Designing a minibinder against a UPF0033 domain

The target is a UPF0033 domain-containing protein from Streptomycetaceae.

Target sequence: MTAAGEADITVDGTGLLCVTLLLGLRAAIEDAAPGTHVHVMATDPAAPLDLPAWCHMTGHHYLGPVPNTAEPPVYALRLTTDARPTHPDAPWHTTEPSAGRREFT

Starting binder: SAFREFFLAFVDAFKATLDDFIEEKIREKGSRAAERRIRRIRREMLDLMERAMATVETYEEAEDYQRQMSSLVRQL

Folding the sequences together gives this model.
Amino acid sequence: MTAAGEADITVDGTGLLCVTLLLGLRAAIEDAAPGTHVHVMATDPAAPLDLPAWCHMTGHHYLGPVPNTAEPPVYALRLTTDARPTHPDAPWHTTEPSAGRREFT
Amino acid sequence: SAFREFFLAFVDAFKATLDDFIEEKIREKGSRAAERRIRRIRREMLDLMERAMATVETYEEAEDYQRQMSSLVRQL
Repeated sequence: MTAAGEADITVDGTGLLCVTLLLGLRAAIEDAAPGTHVHVMATDPAAPLDLPAWCHMTGHHYLGPVPNTAEPPVYALRLTTDARPTHPDAPWHTTEPSAGRREFT
Repeated sequence: SAFREFFLAFVDAFKATLDDFIEEKIREKGSRAAERRIRRIRREMLDLMERAMATVETYEEAEDYQRQMSSLVRQL
């Protein structure tokens, strides 16, 4: 299992507000496979709230802050199977394979 | 616009998880004074979100919203 200290994708959001950071994050992971580990560098005080919230919305797994970084704070997340709706006309659309109500398109 | 749709989804996601975060903060502080302060900040956050969802059209307006929201988060 890849530890939180390893990443397949790193997104540099240093100096960015979360609204901007999340646009870059969406773009960086658009074609990434489930199971991909992502590190997000973020300095916005809202990042430790916004990143878990965004993971909740998208179905991605929030892993939390990466320890031992001397640079800007780094937060880890792991992409999941049901993170992307197949139709962009439903920006709230979330899907999960095993719990509660689930939809795939 | 695509940016406005993204912004609304972003605010809705934040709003959807806010109460869990607030309850955790209240439990951590463990005092009635802290709870009242945190719930006041939550109300300010909700008011800000409601205004932003109604009015924000541009990236610059979203940045202004985020600066205000990040300031409120810092007060938690």

All structures and binding effects here are computed predictions, so experiments might show something different.

Round 1. Problem: Is changing the binder's phenylalanine 6 to tryptophan expected to enhance or reduce affinity? Solution: It is expected to enhance it greatly, and this variant becomes the incumbent. In the binder's first helix, Phe6 lies against target Leu22, Leu23 and Arg26. Tryptophan keeps Leu22 and trades the others for target Met57 and Trp92. Its larger ring probably covers this nonpolar patch better.

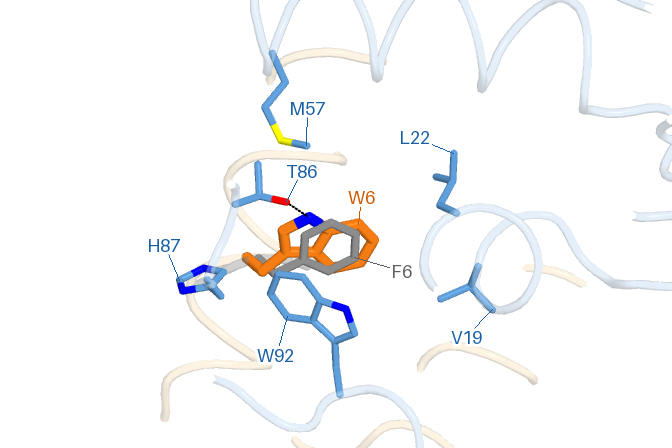
Phenylalanine 6 (gray) to tryptophan (orange), with target Leu22, Met57 and Trp92 (blue) and the old binder overlaid on the new pose. Each close-up shows one of several predicted models, with close polar atoms joined by dashes; the text goes by what most predictions agree on, which may be fewer bonds.

Round 2. Problem: Should the combination of tryptophan 6 to phenylalanine, alanine 62 to isoleucine, glutamine 66 to aspartate and valine 73 to isoleucine be avoided? Solution: Yes, predicted binding drops sharply. The binder shifts, and its Phe6 retains only target Met57. Binder Asp66 loses glutamine's hydrogen bond to target Asp50 and may repel that acid, though no edit can be blamed alone.

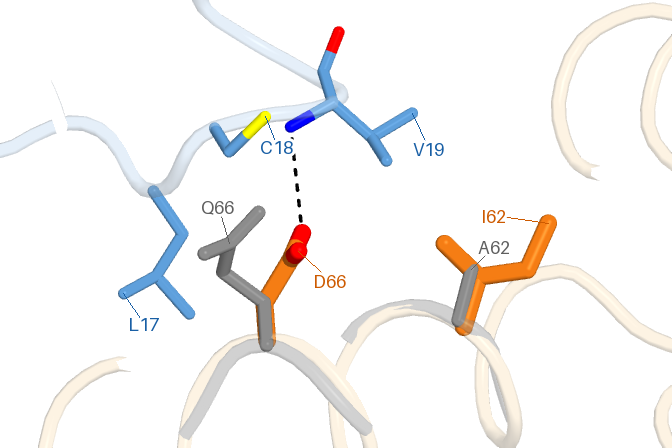
Glutamine 66 to aspartate and alanine 62 to isoleucine, overlaid on the new pose beside target Leu17, Cys18 and Val19.

Round 3. Problem: With serine 1 to aspartate, phenylalanine 10 to asparagine, threonine 58 to valine and valine 73 to leucine, is binding predicted to worsen? Solution: Yes, greatly. Binder Phe10 contacts target Leu22, Asp50, Trp54 and Met57, whereas asparagine only grazes Asp50, and the binder moves. Its loop positions 1 and 58 make no lasting contact, so the missing ring is the likeliest cause.

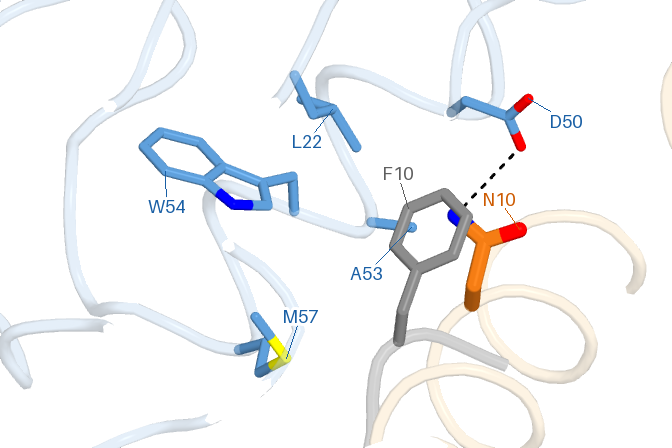
Phenylalanine 10 to asparagine, with target Leu22, Asp50, Trp54 and Met57.

Round 4. Problem: Is the threonine 17 to valine variant predicted to bind more strongly? Solution: No, it appears comparable, and the incumbent stays. Threonine touches target Ala53 and His56, and the similarly sized valine only Ala53. The hydroxyl seems dispensable.

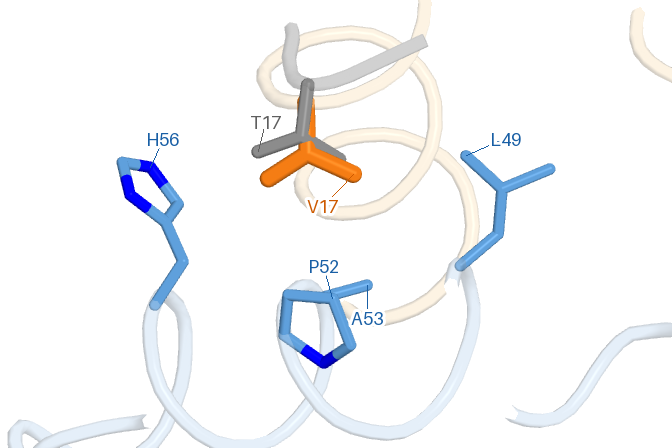
Threonine 17 to valine, with target Ala53 and His56.

Round 5. Problem: Are phenylalanine 3 to leucine, glutamate 5 to arginine, phenylalanine 14 to glutamine and threonine 17 to valine together expected to raise or lower affinity? Solution: They are expected to raise it, and all four carry forward. Binder Phe14 rests against target Leu49, Asp50 and Ala53, while glutamine keeps Ala53 and hydrogen-bonds to Asp50. An amide plausibly suits that charged group better, although this edit is not tested alone. Binder Leu3 gives up target Trp92, binder Arg5 has no stable partner, and binder Val17 keeps threonine's contacts.

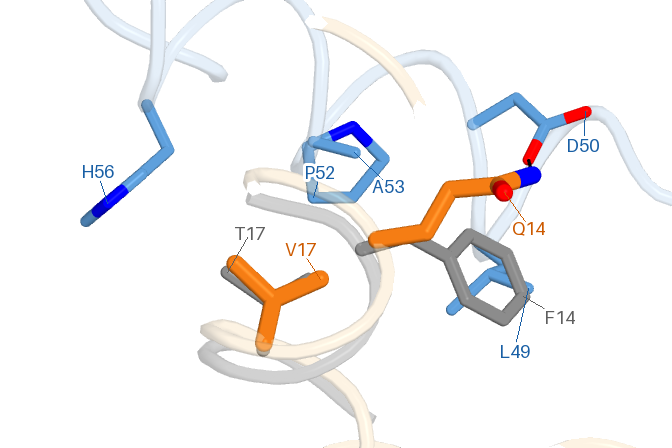
Threonine 17 to valine and phenylalanine 14 to glutamine, with target Asp50, Ala53 and His56.

Round 6. Problem: Should leucine 3 to tyrosine with tyrosine 59 to leucine be avoided? Solution: No, the pair boosts predicted binding and joins the incumbent. In the binder's third helix, position 59 exchanges a hydrogen bond to target Thr20 for nonpolar contact with target Leu23, and binder Glu63 takes over bonding to Thr20. Binder Tyr3 only brushes target Val19 and Trp92. The gain may come from adding packing while Thr20 keeps a partner.

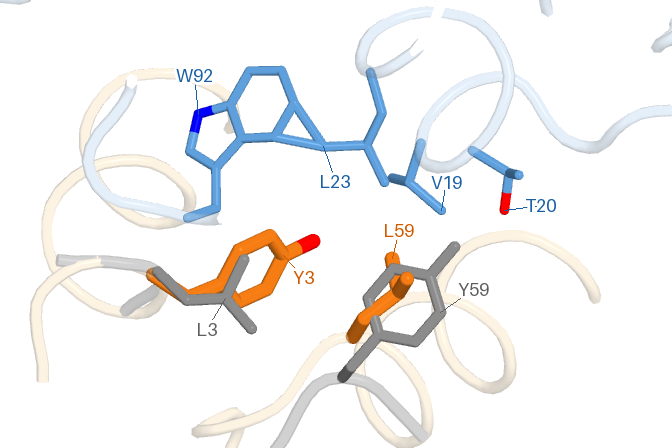
Tyrosine 59 to leucine and leucine 3 to tyrosine, overlaid on the new pose beside target Val19, Thr20, Leu23 and Trp92.

Round 7. Problem: Is a variant with alanine 9 to tryptophan and glutamine 66 to isoleucine expected to bind worse? Solution: Yes, far worse. Binder Gln66 lies along target Leu17, Cys18 and Val19, hydrogen-bonding to the target's Val19 backbone and Asp50. Isoleucine can form neither bond and touches only Val19. That loss probably outweighs anything binder Trp9 gains against target Met57 and Trp92.

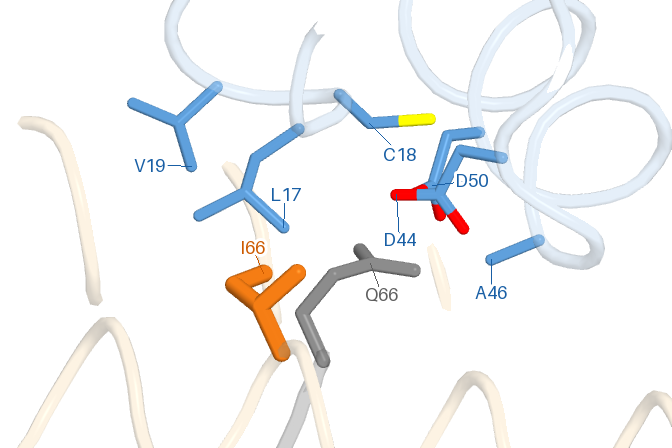
Glutamine 66 to isoleucine, with target Leu17, Cys18, Val19 and Asp50.

Round 8. Problem: Is phenylalanine 21 to isoleucine predicted to strengthen binding? Solution: No, it appears comparable, so phenylalanine stays. Isoleucine loses target Pro48 but keeps target Leu49, which binder Gln14 and Met69 now also reach, perhaps compensating.

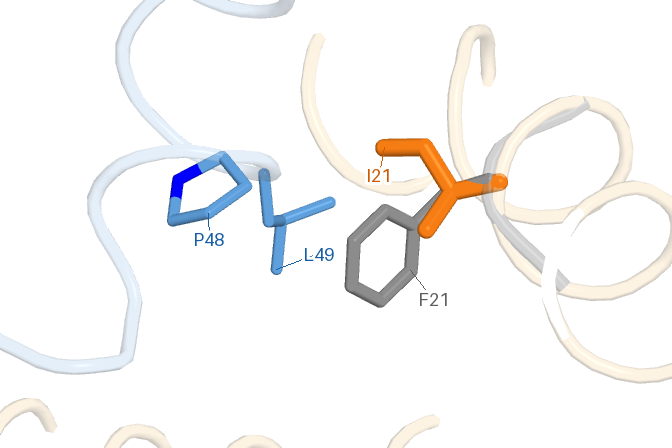
Phenylalanine 21 to isoleucine, with target Pro48 and Leu49.

Round 9. Problem: Are alanine 2 to methionine and phenylalanine 21 to methionine expected to enhance or reduce affinity? Solution: Together they are expected to reduce it greatly. Binder Met21, like isoleucine, keeps only target Leu49, and binder position 2 loses a faint contact with target Trp92. Binder Trp6 also parts from target Met57, but the contacts do not clearly explain so large a drop.

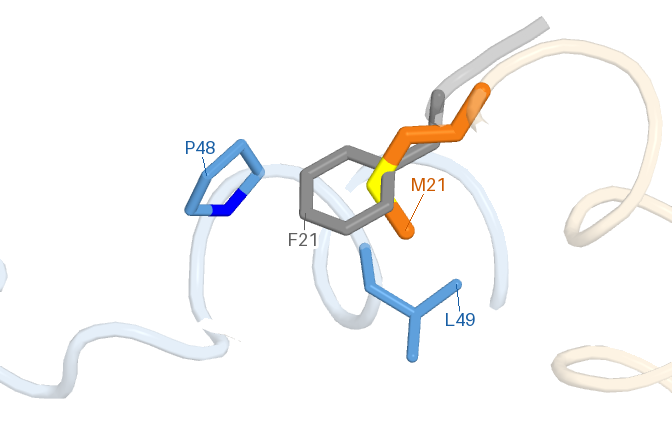
Phenylalanine 21 to methionine, with target Pro48 and Leu49.

Round 10. Problem: Should arginine 67 to tyrosine be avoided? Solution: Not necessarily; it is predicted to be neutral, though it is not kept. Arginine leans on target Leu17, which tyrosine scarcely reaches, while binder Arg74 gains target Pro45. These differences may be minor or may cancel.

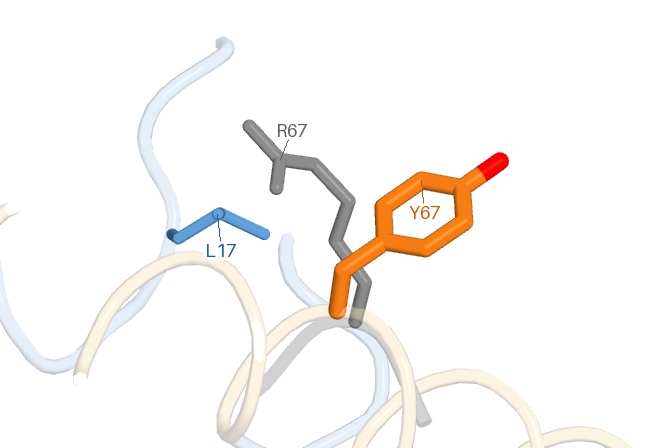
Arginine 67 to tyrosine, with target Leu17.

Round 11. Problem: Is the valine 73 to isoleucine variant predicted to bind worse? Solution: No, about equally, and the incumbent stands. Both side chains meet target Pro45 and Ala46. The longer isoleucine also reaches target Leu49, with no evident benefit.

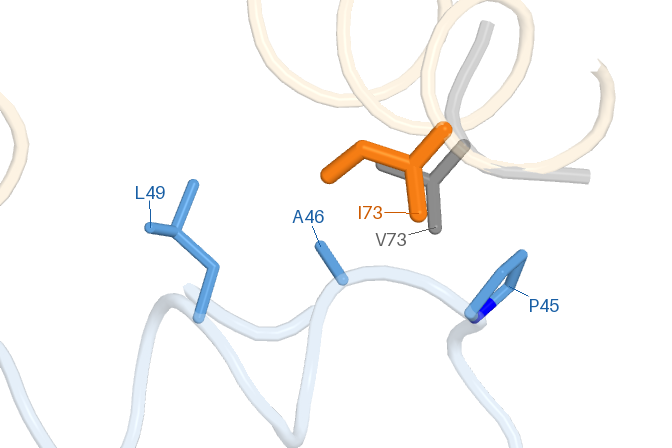
Valine 73 to isoleucine, with target Pro45, Ala46 and Leu49.

Round 12. Problem: Is a variant with tyrosine 3 to valine, glutamine 14 to tyrosine, leucine 59 to valine and valine 73 to tyrosine predicted to bind more strongly? Solution: No, it appears to bind much more weakly. Binder Tyr73 adds contacts with target Pro48 and Leu49. However, binder position 14 loses its hydrogen bond to target Asp50, position 59 loses target Leu23, and positions 6, 10 and 66 each lose some packing. The cost may be shared among the edits.

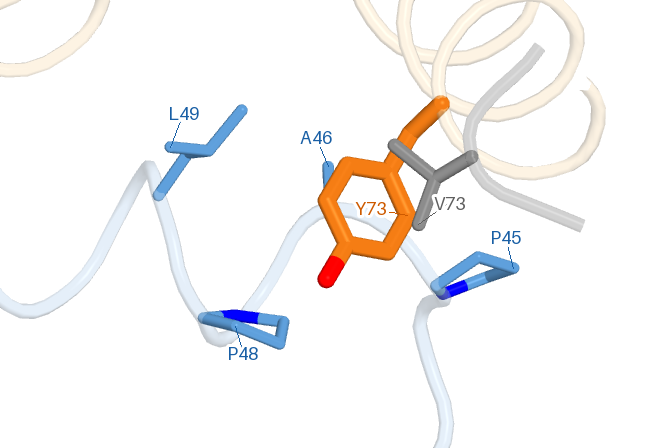
Valine 73 to tyrosine, with target Pro45, Ala46, Pro48 and Leu49.

Round 13. Problem: Are alanine 2 to arginine, tyrosine 3 to histidine, alanine 9 to proline and glutamate 63 to arginine expected to raise or lower affinity? Solution: The set is expected to lower it. Binder position 63 trades target Leu17 and the Thr20 hydrogen bond for contact with target Val19. Proline may distort the binder's first helix, where Trp6 loses target Leu22 and Met57, and positions 2 and 3 lose their light contacts.

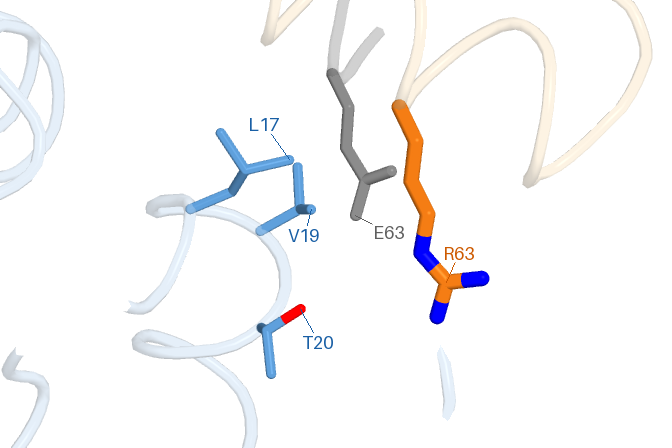
Glutamate 63 to arginine, with target Leu17, Val19 and Thr20.

Round 14. Problem: Should phenylalanine 21 to tryptophan be avoided? Solution: Not necessarily; modelled binding is similar, and the incumbent remains. Tryptophan holds target Leu49 and gives up target Pro48, so the larger ring seems to offer nothing extra.

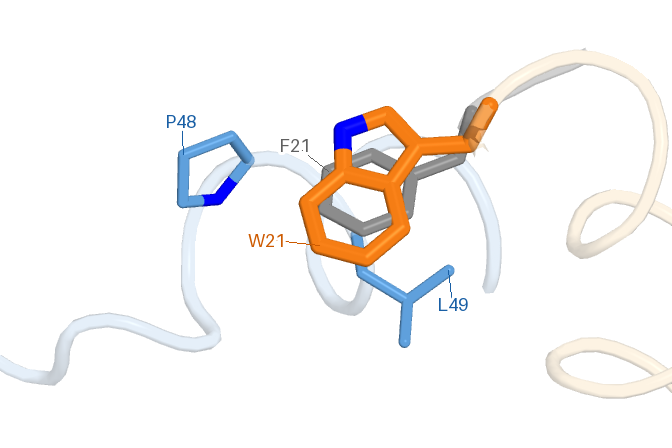
Phenylalanine 21 to tryptophan, with target Pro48 and Leu49.

Round 15. Problem: Is the glutamate 63 to methionine variant expected to bind worse? Solution: No, about equally, and glutamate stays. Methionine preserves contact with target Leu17 without the hydrogen bond to target Thr20. That bond therefore seems optional, and its loss is unlikely to explain round 13 alone.

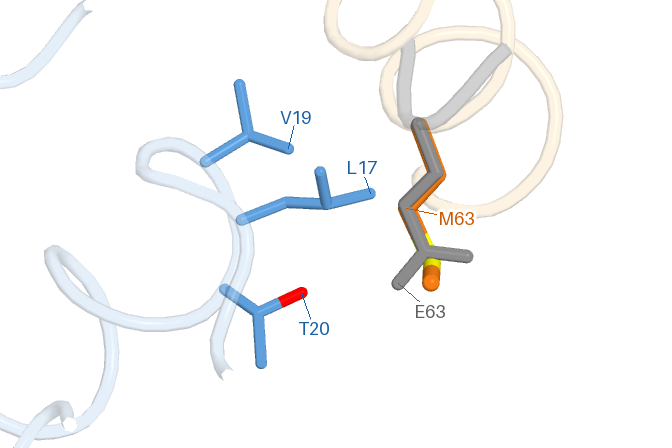
Glutamate 63 to methionine, with target Leu17, Val19 and Thr20.

Round 16. Problem: Are alanine 2 to proline and phenylalanine 10 to glutamate predicted to strengthen binding? Solution: No, it appears far weaker. Binder Phe10 covers target Val19, Leu22, Asp50 and Met57, while glutamate keeps only Leu22 and brings a negative charge near Asp50. Binder Gln66 also loses its bond to the target backbone. Lost packing and repulsion are likely causes, since binder position 2 has little contact to lose.

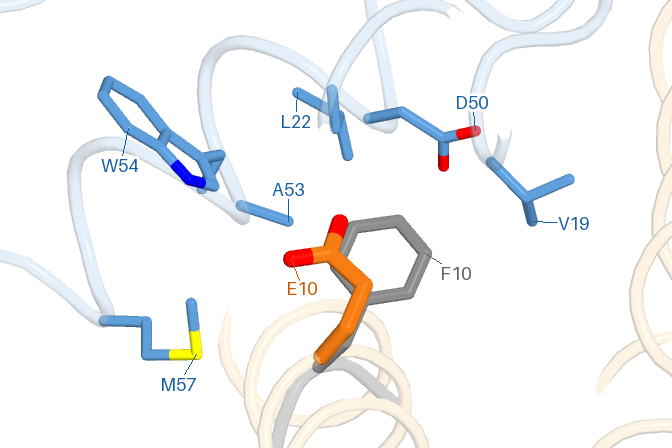
Phenylalanine 10 to glutamate, with target Val19, Leu22, Asp50 and Met57.

Round 17. Problem: Are alanine 2 to methionine, alanine 9 to tyrosine, valine 17 to isoleucine and leucine 18 to tyrosine expected to enhance or reduce affinity? Solution: Together they are expected to do neither, and none is kept. Binder Met2 reaches target Asp89, binder Tyr9 meets target Trp92 and His93, binder Ile17 adds target Leu49 and Pro52, and binder Tyr18 hydrogen-bonds to target Asp50. Contacts lost at binder positions 14, 16 and 21 may offset these gains.

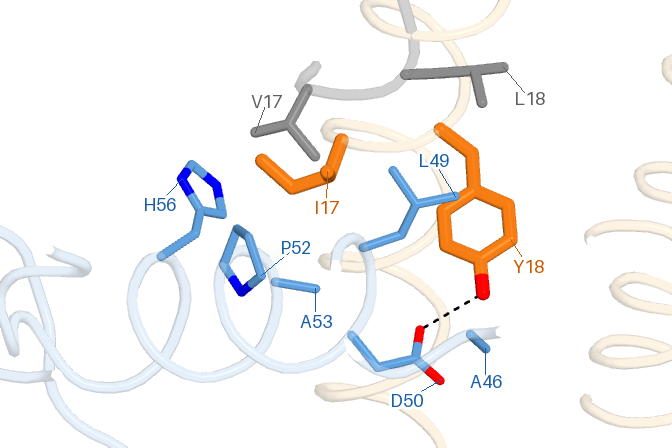
Valine 17 to isoleucine and leucine 18 to tyrosine, with target Leu49, Asp50, Pro52 and His56.

The best design is the incumbent from round 6, predicted to bind far better than the start. It differs from the starting binder in carrying Tyr3, Arg5, Trp6, Gln14, Val17 and Leu59.

Final binder: SAYRRWFLAFVDAQKAVLDDFIEEKIREKGSRAAERRIRRIRREMLDLMERAMATVETLEEAEDYQRQMSSLVRQL

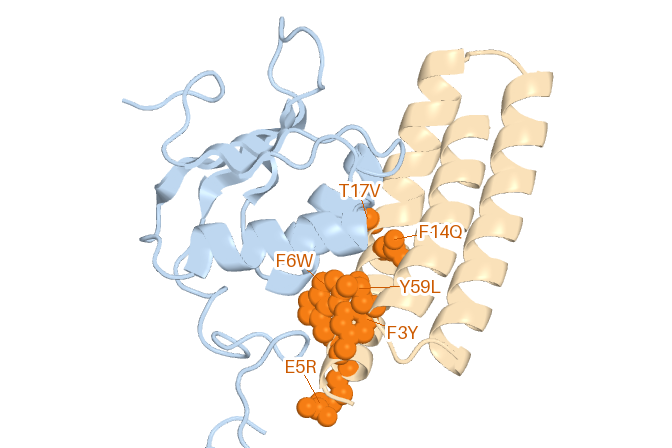
The final complex, with the target pale blue, the binder pale orange and side chains that differ from the start as orange spheres.

The predictions favor two aromatic anchors on the binder's first helix, Trp6 and Phe10, over the nonpolar patch around target Leu22 and Met57. They also favor neutral hydrogen-bond donors for target Asp50, supplied by binder Gln14 and Gln66, with the latter also bonding to the backbone of target Val19. Around this core, aliphatic side chains fit well, with binder Leu59 on target Leu23 and valine or isoleucine at binder position 73 on target Pro45 and Ala46. Binder position 21 tolerates isoleucine or tryptophan, 63 tolerates methionine, and 67 tolerates tyrosine.

Although the evidence comes from combined edits, the predictions argue against a small polar or acidic residue at binder position 10, aspartate or isoleucine at 66, and proline within the first helix. Extra contacts at the edges are not predicted to rescue a design whose central packing and hydrogen bonds are disturbed.